The target is an SDR family NAD(P)-dependent oxidoreductase from Actinomycetes.

Target sequence: MSRQASTWIITAASKGFGRALAEAALAAGDDVVAAVRRPESVVDLVHAYSDHFAVETFDASDSAGAPGLVRRTVDRFGHLDVVVDNAGRAIIGAAATDVTEPKRCAGWCS

Starting nanobody, numbered sequentially along the chain: QVQLVESGGGLVQAGASLRLSCAASGSDLMSRVYGYGWYRQAPGKQRELVAAIDVIVNEINYADSVKGRFTISRDRAKNMVYLQMNSLKPEDTAVYYCNFRLLIDDEEYDSWGQGTQVTVSS

Computed backbone of the complex, before any changes:
């Protein structure tokens, strides 16, 4: 049985832990939305994973933008399964609970 | 560094077509390119955008004056960017420049070619 792709949102995905998770998820065949301050910082992943990787400008200090990010992710990929609030603030996970049906937020929903 | 060389310009009659090419070298840096563009500058005028590819949002933008007549495209394997120019008008007369935008070590860089002249006679 083939595995259905998971959809991730990862904040602070341009380097360090968040980048490593994004690379691993993409290599596993999953879809990733990187929420970063400077979208250009991950353009190499755009070149490498075009249909599976989306980038959004996101300031982790601005909680007002989190619900929109979640909705656009679901609009583009059909579902949201994993949220990694790597920037040290759990604002995306909270927005995902408010917007999506609670059944496929596995892993890093804090 | 990325070096860009434009070619394909020339003198043509109004209504004709031209295809501009931009060859890029510096293959290690191609994955850092977030934007490709063609700009033009007529004598005494500021350089203006003609067409651009935004890698991040995967969108193509054209100046209003060229929509429907010009098409930007690229060949990633050959590191080439093209501008197909159809239905040329005298007002398209300009030097055309290829531009790549890159992010290296958190700094933005523009790379420009030397330009190629397009002259459209009536």
């Amino acid at each position: 049985m083939s595995r259905q792709a998971s959809t991730w949102i990862i904040t602070a995905a341009s380097k360090g832990f968040g980048r490593a998770l994004a690379e691993a998820a993409l290599a596993a065949g999953d879809d990733v939305v990187a929420a970063v301050r400077r979208p250009e910082s991950v353009v190499d992943l755009v070149h490498a994973y075009s249909d599976h990787f989306a980038v959004e400008t996101f300031d982790a200090s601005d909680s007002a933008g989190a619900p929109g990010l979640v909705r656009r992710t679901v609009d583009r990929f059909g579902h949201l399964d994993v949220v990694v609030d790597n920037a040290g603030r759990a604002i995306i996970g909270a927005a995902a609970t408010d917007v999506t049906e609670p059944k496929r937020c596995a892993g890093w929903c804090s | 560094q990325v070096q860009l060389v434009e070619s394909g310009g020339g003198l043509v009659q109004a209504g004709a077509s031209l295809r501009l090419s931009c060859a890029a070298s510096g293959s290690d840096l191609m994955s850092r390119v977030y934007g490709y563009g063609w700009y033009r500058q007529a004598p005494g005028k500021q350089r203006e955008l003609v067409a651009a590819i935004d890698v991040i949002v995967n969108e193509i933008n054209y100046a209003d004056s060229v929509k429907g007549r010009f098409t930007i495209s690229r060949d990633r394997a050959k590191n080439m960017v093209y501008l197909q120019m159809n239905s040329l008008k005298p007002e398209d007369t300009a030097v055309y420049y290829c531009n790549f935008r890159l992010l290296i070590d958190d700094e933005e860089y523009d790379s420009w070619g030397q330009g190629t002249q397009v002259t459209v006679s009536s």

All structures and binding effects described here are predicted by computation rather than measured in a laboratory.

## Mutant 1: N58R and E108N

Binder N58, in CDR2, has no stable target contact. E108, in CDR3, forms a salt bridge with target R38 but sits near the like-charged target E40. What do N58R and E108N do together?

Result: Predicted binding is improved, and this mutant becomes the parent sequence for further edits. R58 hydrogen-bonds to the backbone of target S50 and F53, despite lying near target R76. N108 hydrogen-bonds to target R38 and E40. Either arginine's longer reach or the relief of repulsion at 108 could account for the gain.

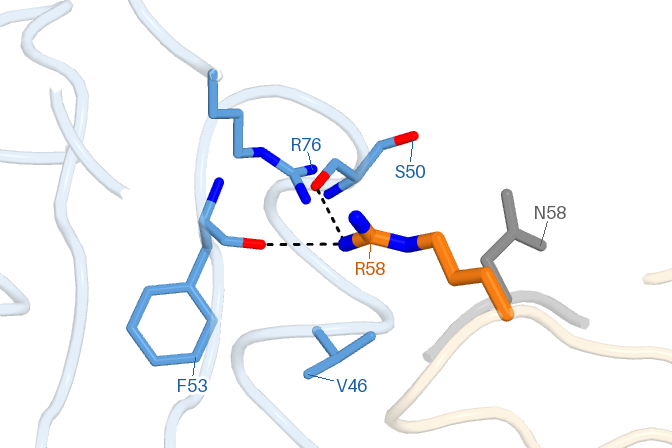
N58R is shown with the old side chain in gray, the new one in orange, and target V46, S50, F53 and R76 in blue. In every panel, a dashed line is a polar contact in that particular model; a bond that most other predictions lack is treated as absent in the text.

## Mutant 2: V55T

Binder V55, in CDR2, rests against V43, V46 and H47 on a target helix. How does V55T fare?

Result: The modelled interaction gets weaker, so the parent sequence stays. T55 only grazes target V46, and binder S31 loses its contacts with target D44. Threonine is about valine's size, so its hydroxyl probably suits this largely nonpolar surface poorly.

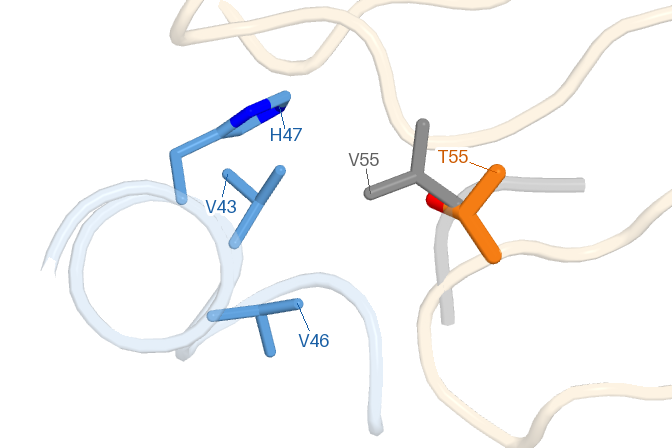
V55T is shown with target V43, V46 and H47.

## Mutant 3: S31Y and Y34F

In CDR1, binder S31 lies against target D44, and their backbones share a hydrogen bond. Binder Y34 leans on target E40 and V43. What follows from S31Y plus Y34F?

Result: The pair is predicted to weaken binding and is dropped. Both new rings keep the same packing partners, but the backbone bond disappears, as does the bond from binder N108 to target E40. Added bulk at 31 or the missing hydroxyl at 34 could be responsible.

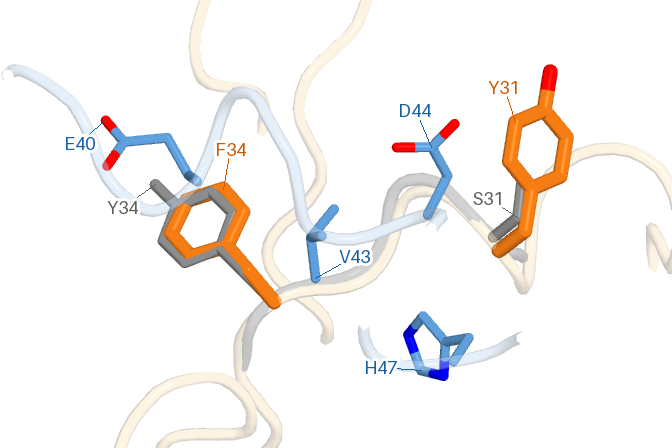
S31Y and Y34F appear beside target E40, V43, D44 and H47.

## Mutant 4: V33Q

Binder V33, in CDR1, hydrogen-bonds through its backbone to target H47. What is the effect of V33Q?

Result: Predicted binding is reduced, and valine stays. The backbone bond survives, but binder S31 loses its packing against target D44, and CDR2 contacts shift. Valine may help hold the loops in shape.

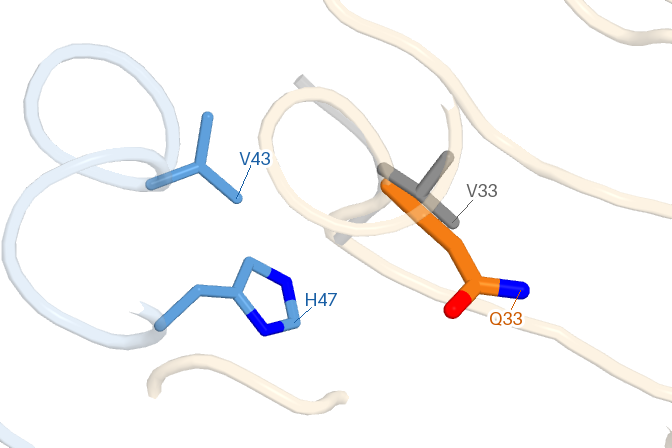
V33Q is shown with target H47.

## Mutant 5: Y34W

Binder Y34 contacts target E40 and V43. How does the larger ring of Y34W perform?

Result: This edit is expected to reduce affinity and is not kept. W34 meets the same residues, but binder S31 loses target D44 and binder V55 loses target V43. The bigger ring seems to displace its neighbours, and new packing by binder I56 and V57 does not compensate.

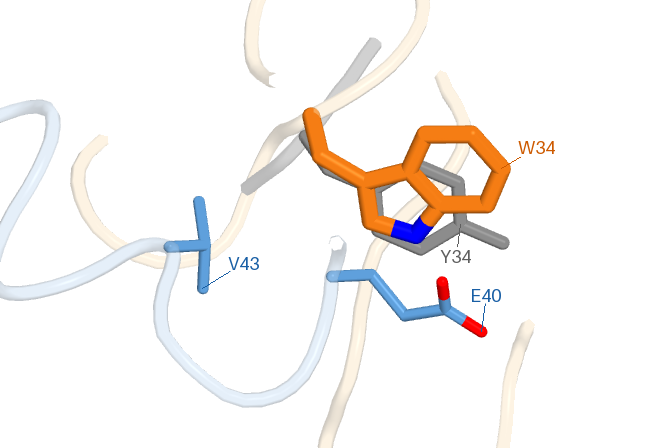
Y34W appears beside target E40 and V43.

## Mutant 6: Y34W and D106A

Binder D106, in CDR3, makes a salt bridge with target K15 and a backbone hydrogen bond to target R38. What happens when D106A accompanies Y34W, the ring swap beside target E40 and V43?

Result: The mutant is predicted to bind far worse, and neither edit is kept. Neither new residue can be placed reliably. The loss exceeds that of Y34W alone, suggesting that alanine adds a cost in this combination.

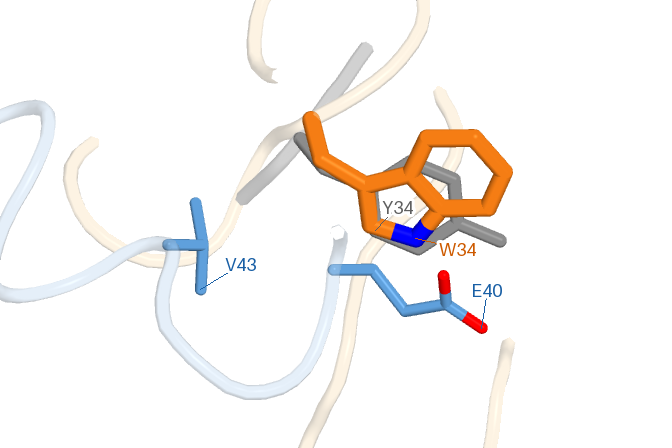
The Y34W edit of this pair is shown with target E40 and V43.

## Mutant 7: I56Q

Binder I56, in CDR2, sits against target P39 and V43. What does I56Q do?

Result: The modelled interaction gets much weaker, so isoleucine stays. No dependable bound arrangement emerges, but a polar amide is plausibly a poor partner for these nonpolar residues.

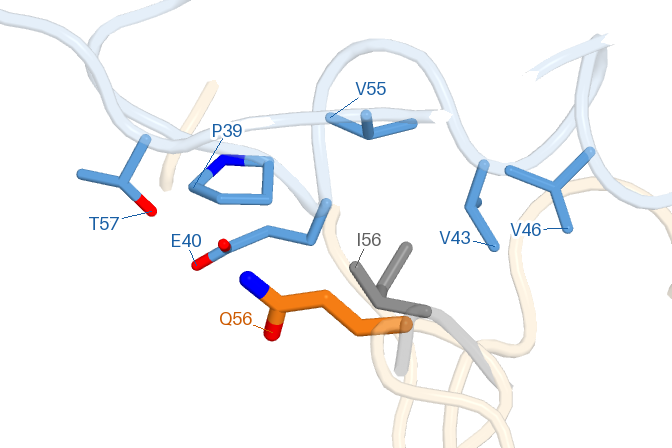
I56Q is laid onto the parent sequence's pose, with target P39, E40, V43, V46, V55 and T57.

## Mutant 8: S31T

Binder S31 touches target D44 and bonds to its backbone. Does the added methyl group of S31T matter?

Result: Predicted binding is essentially unchanged, and the parent sequence stays. T31 preserves both contacts, so the methyl apparently fits without contributing.

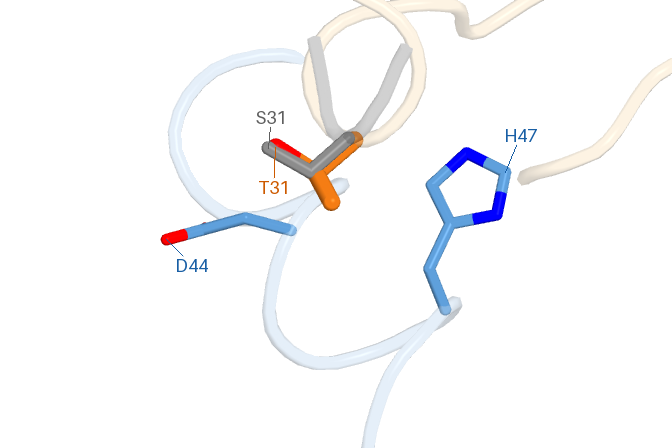
S31T is shown with target D44 and H47.

## Mutant 9: S31P and I56V

Binder S31 engages target D44, while I56 covers target P39 and V43. How do S31P and I56V fare together?

Result: Expected affinity stays about level, and neither edit is adopted. P31, lacking a backbone NH, loses the hydrogen bond and only brushes the helix. V56 contacts target P39, V43, V46 and V55. Both edits may be tolerated, or their effects may cancel.

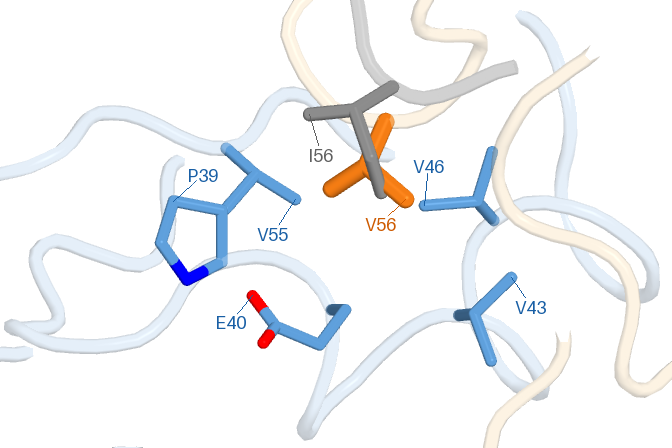
I56V appears with target P39, E40, V43, V46 and V55.

## Mutant 10: D106W

Binder D106 pairs with the charge of target K15 and bonds through its backbone to target R38. What comes of D106W?

Result: The modelled interaction is about as strong as before, and D106 stays. W106 keeps the backbone bond and lies against target K15 and S41. The salt bridge looks dispensable, at least when packing replaces it.

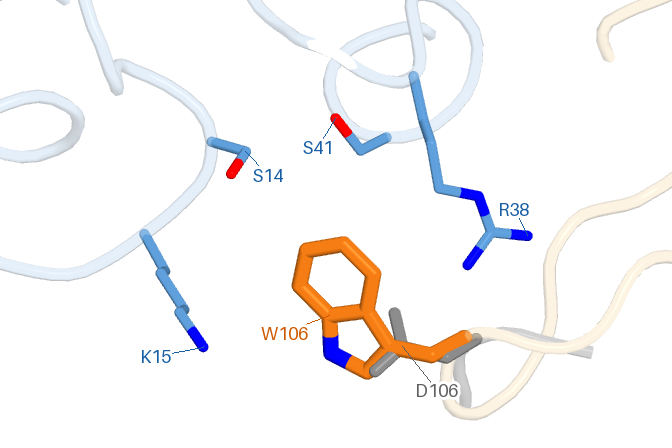
D106W is shown with target S14, K15, R38 and S41.

## Mutant 11: R32L

Binder R32, in CDR1, forms a salt bridge with target D44. What is the effect of R32L?

Result: The edit is predicted to weaken binding and is dropped. L32 just skims target V43, and binder N108 loses its bond to target E40. Here, apparently, little replaces the lost charge pair.

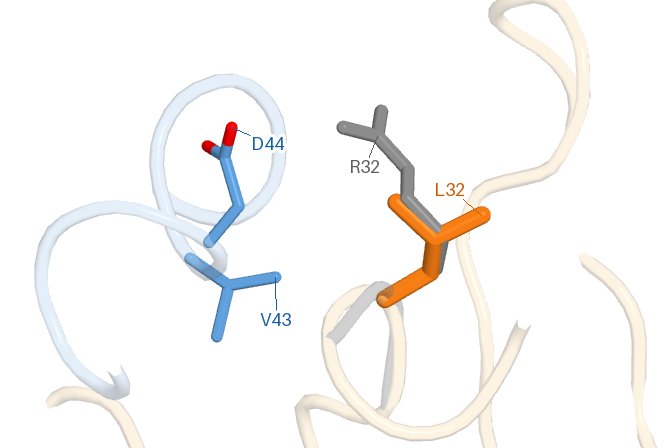
R32L appears beside target V43 and D44.

## Mutant 12: L103H

Binder L103, in CDR3, rests on target E40 and S41. How does L103H fare?

Result: L103H is expected to enhance affinity and joins the parent sequence. H103 keeps both partners, while binder N108 gains packing against target E40 and loses its bond to target R38. A polar ring probably suits glutamate and serine better than leucine does.

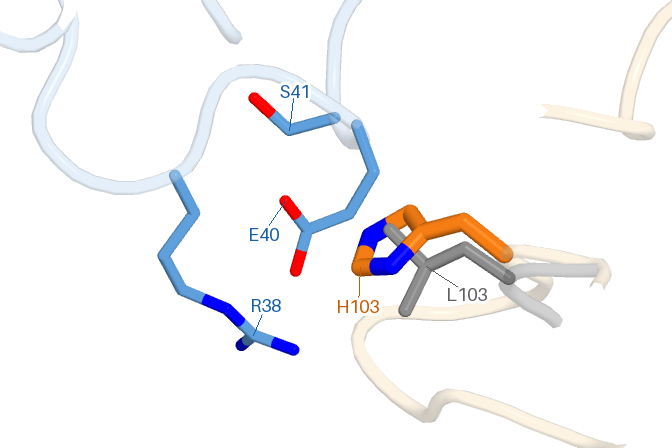
L103H is shown with target R38, E40 and S41.

## Mutant 13: V33S

Binder V33 reaches target H47 through its backbone. What happens with the smaller side chain of V33S?

Result: Predicted binding is sharply reduced, and valine stays. S33 retains the bond, but binder S31 loses both contacts with target D44. As with glutamine, the cause may be poorer support for CDR1.

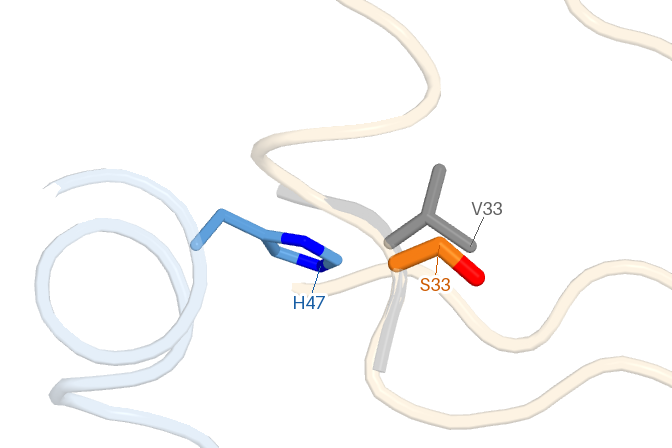
V33S appears beside target H47.

## Mutant 14: Y34K

Binder Y34 lies across the acidic E40 and nonpolar V43 of the target. What does the positively charged Y34K do?

Result: This mutant is predicted to bind much worse and is set aside. K34 hardly meets either residue, and binder S31 loses target D44. No salt bridge forms, and a flexible chain seems unable to replace the ring's broad surface.

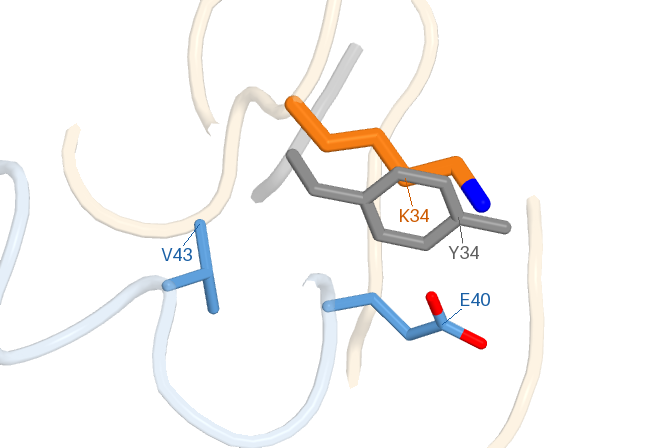
Y34K is shown with target E40 and V43.

## Mutant 15: S31N

Binder S31 has packing and a backbone bond with target D44. How does S31N compare?

Result: Predicted binding is about the same, so serine stays. N31 loses the backbone bond but touches target D44 and H47, suggesting that this bond is not essential by itself.

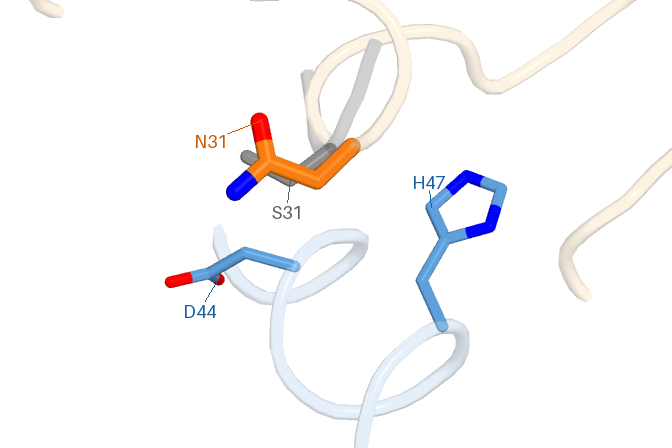
S31N appears with target D44 and H47.

## Mutant 16: V33T

Binder V33, whose backbone bonds to target H47, has nearly the shape of threonine. What follows from V33T?

Result: The modelled interaction gets weaker, and the edit is dropped. The bond persists, and the contacts do not explain the loss. Threonine costs less than serine, hinting that both branching and nonpolar character matter.

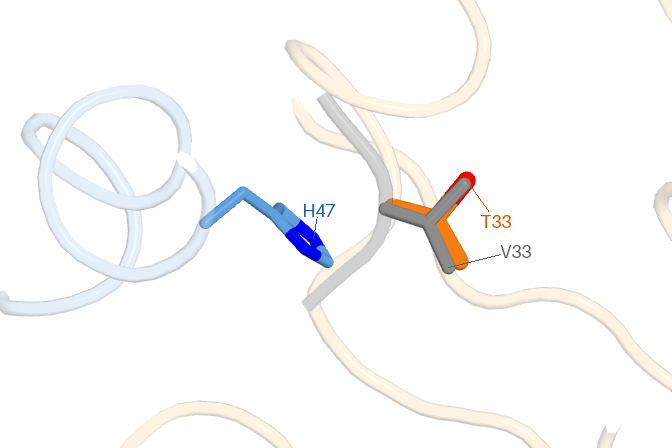
V33T is shown with target H47.

## Mutant 17: V33S and R58M

Binder V33 bonds to target H47, while R58 bonds to the backbone of target S50 and F53, near the like-charged target R76. What do V33S and R58M do together?

Result: The pair is expected to reduce affinity greatly and is not kept. S33 holds its backbone bond, but M58 finds no lasting contact. Since V33S alone causes a large predicted loss, the share due to R58M is unclear.

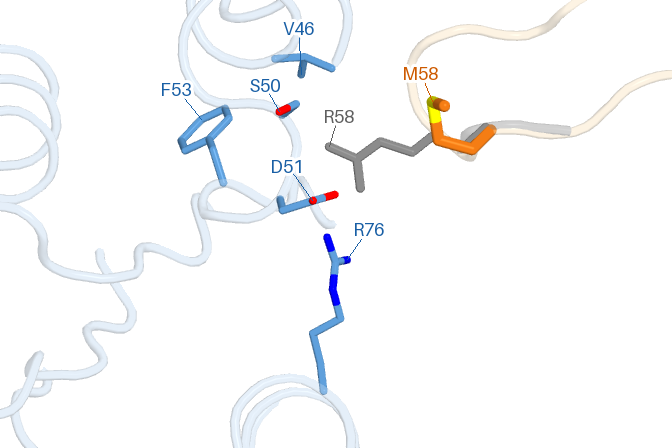
R58M appears with target V46, S50, D51, F53 and R76.

## Mutant 18: V57F

Binder V57, in CDR2, makes no consistent contact with the target. What is the effect of V57F?

Result: V57F is predicted to strengthen binding and enters the parent sequence. F57 settles against target P39, although binder V55 loses contact with target V43 and H47. Aromatic rings often pack well against proline, which likely explains the gain.

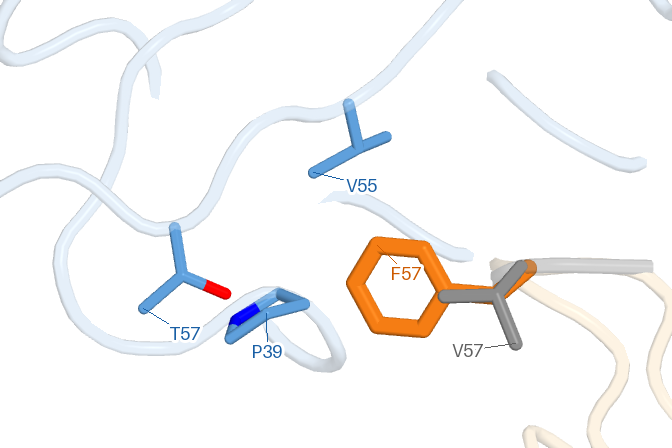
V57F is shown with target P39, V55 and T57.

## Mutant 19: I56S

Binder I56 now contacts target P39, E40, V43 and V55. How does I56S fare?

Result: Predicted binding is reduced, so isoleucine stays. S56 touches target P39 and hydrogen-bonds to its backbone but gives up the other partners, and binder R58 loses a salt bridge with target D51. The new bond apparently cannot repay the lost nonpolar packing.

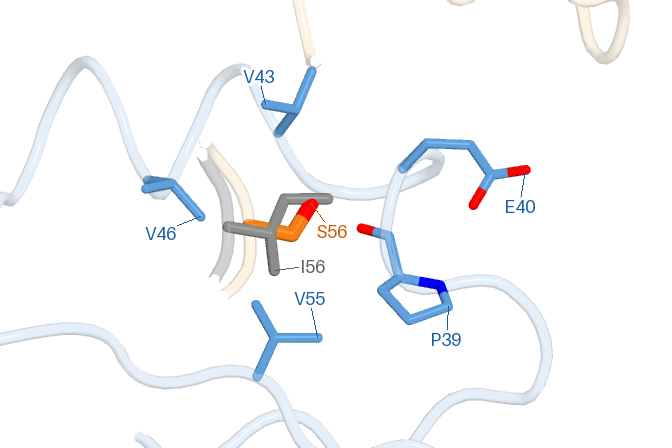
I56S appears with target P39, E40, V43, V46 and V55.

## The final design

The best design carries V57F, N58R, L103H and E108N. It is predicted to bind far better than the starting nanobody, with moderate confidence in the modelled interface.

Final sequence: QVQLVESGGGLVQAGASLRLSCAASGSDLMSRVYGYGWYRQAPGKQRELVAAIDVIFREINYADSVKGRFTISRDRAKNMVYLQMNSLKPEDTAVYYCNFRLHIDDENYDSWGQGTQVTVSS

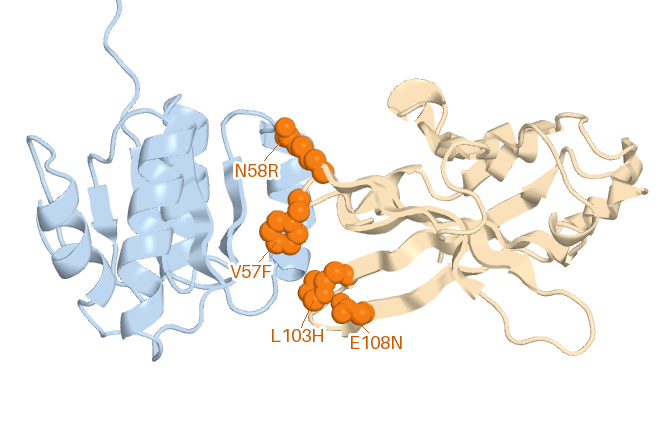
The final complex shows the target in pale blue, the binder in pale orange, and side chains that differ from the start as orange spheres.

## What this target wants from a binder

The predictions favor a binder that covers the target's helical stretch from P39 to H47, with nonpolar side chains against P39 and V43 and polar ones around them. In CDR2, that means valine at 55, a branched nonpolar residue at 56 and an aromatic ring at 57. In CDR1, it means arginine at 32 for target D44, valine at 33, probably for loop support, and tyrosine at 34 over target E40 and V43.

In CDR3, the predictions favor polar H103 and N108 beside target E40. N108 is supported only jointly with binder R58, which reaches target S50 and D51 in the final model. Binder positions 31 and 106 are more forgiving, accepting threonine or asparagine at 31 and tryptophan at 106.

The predictions argue against polar replacements at binder 33, 55 and 56, tryptophan or lysine at 34, and trading the charge at 32 for leucine.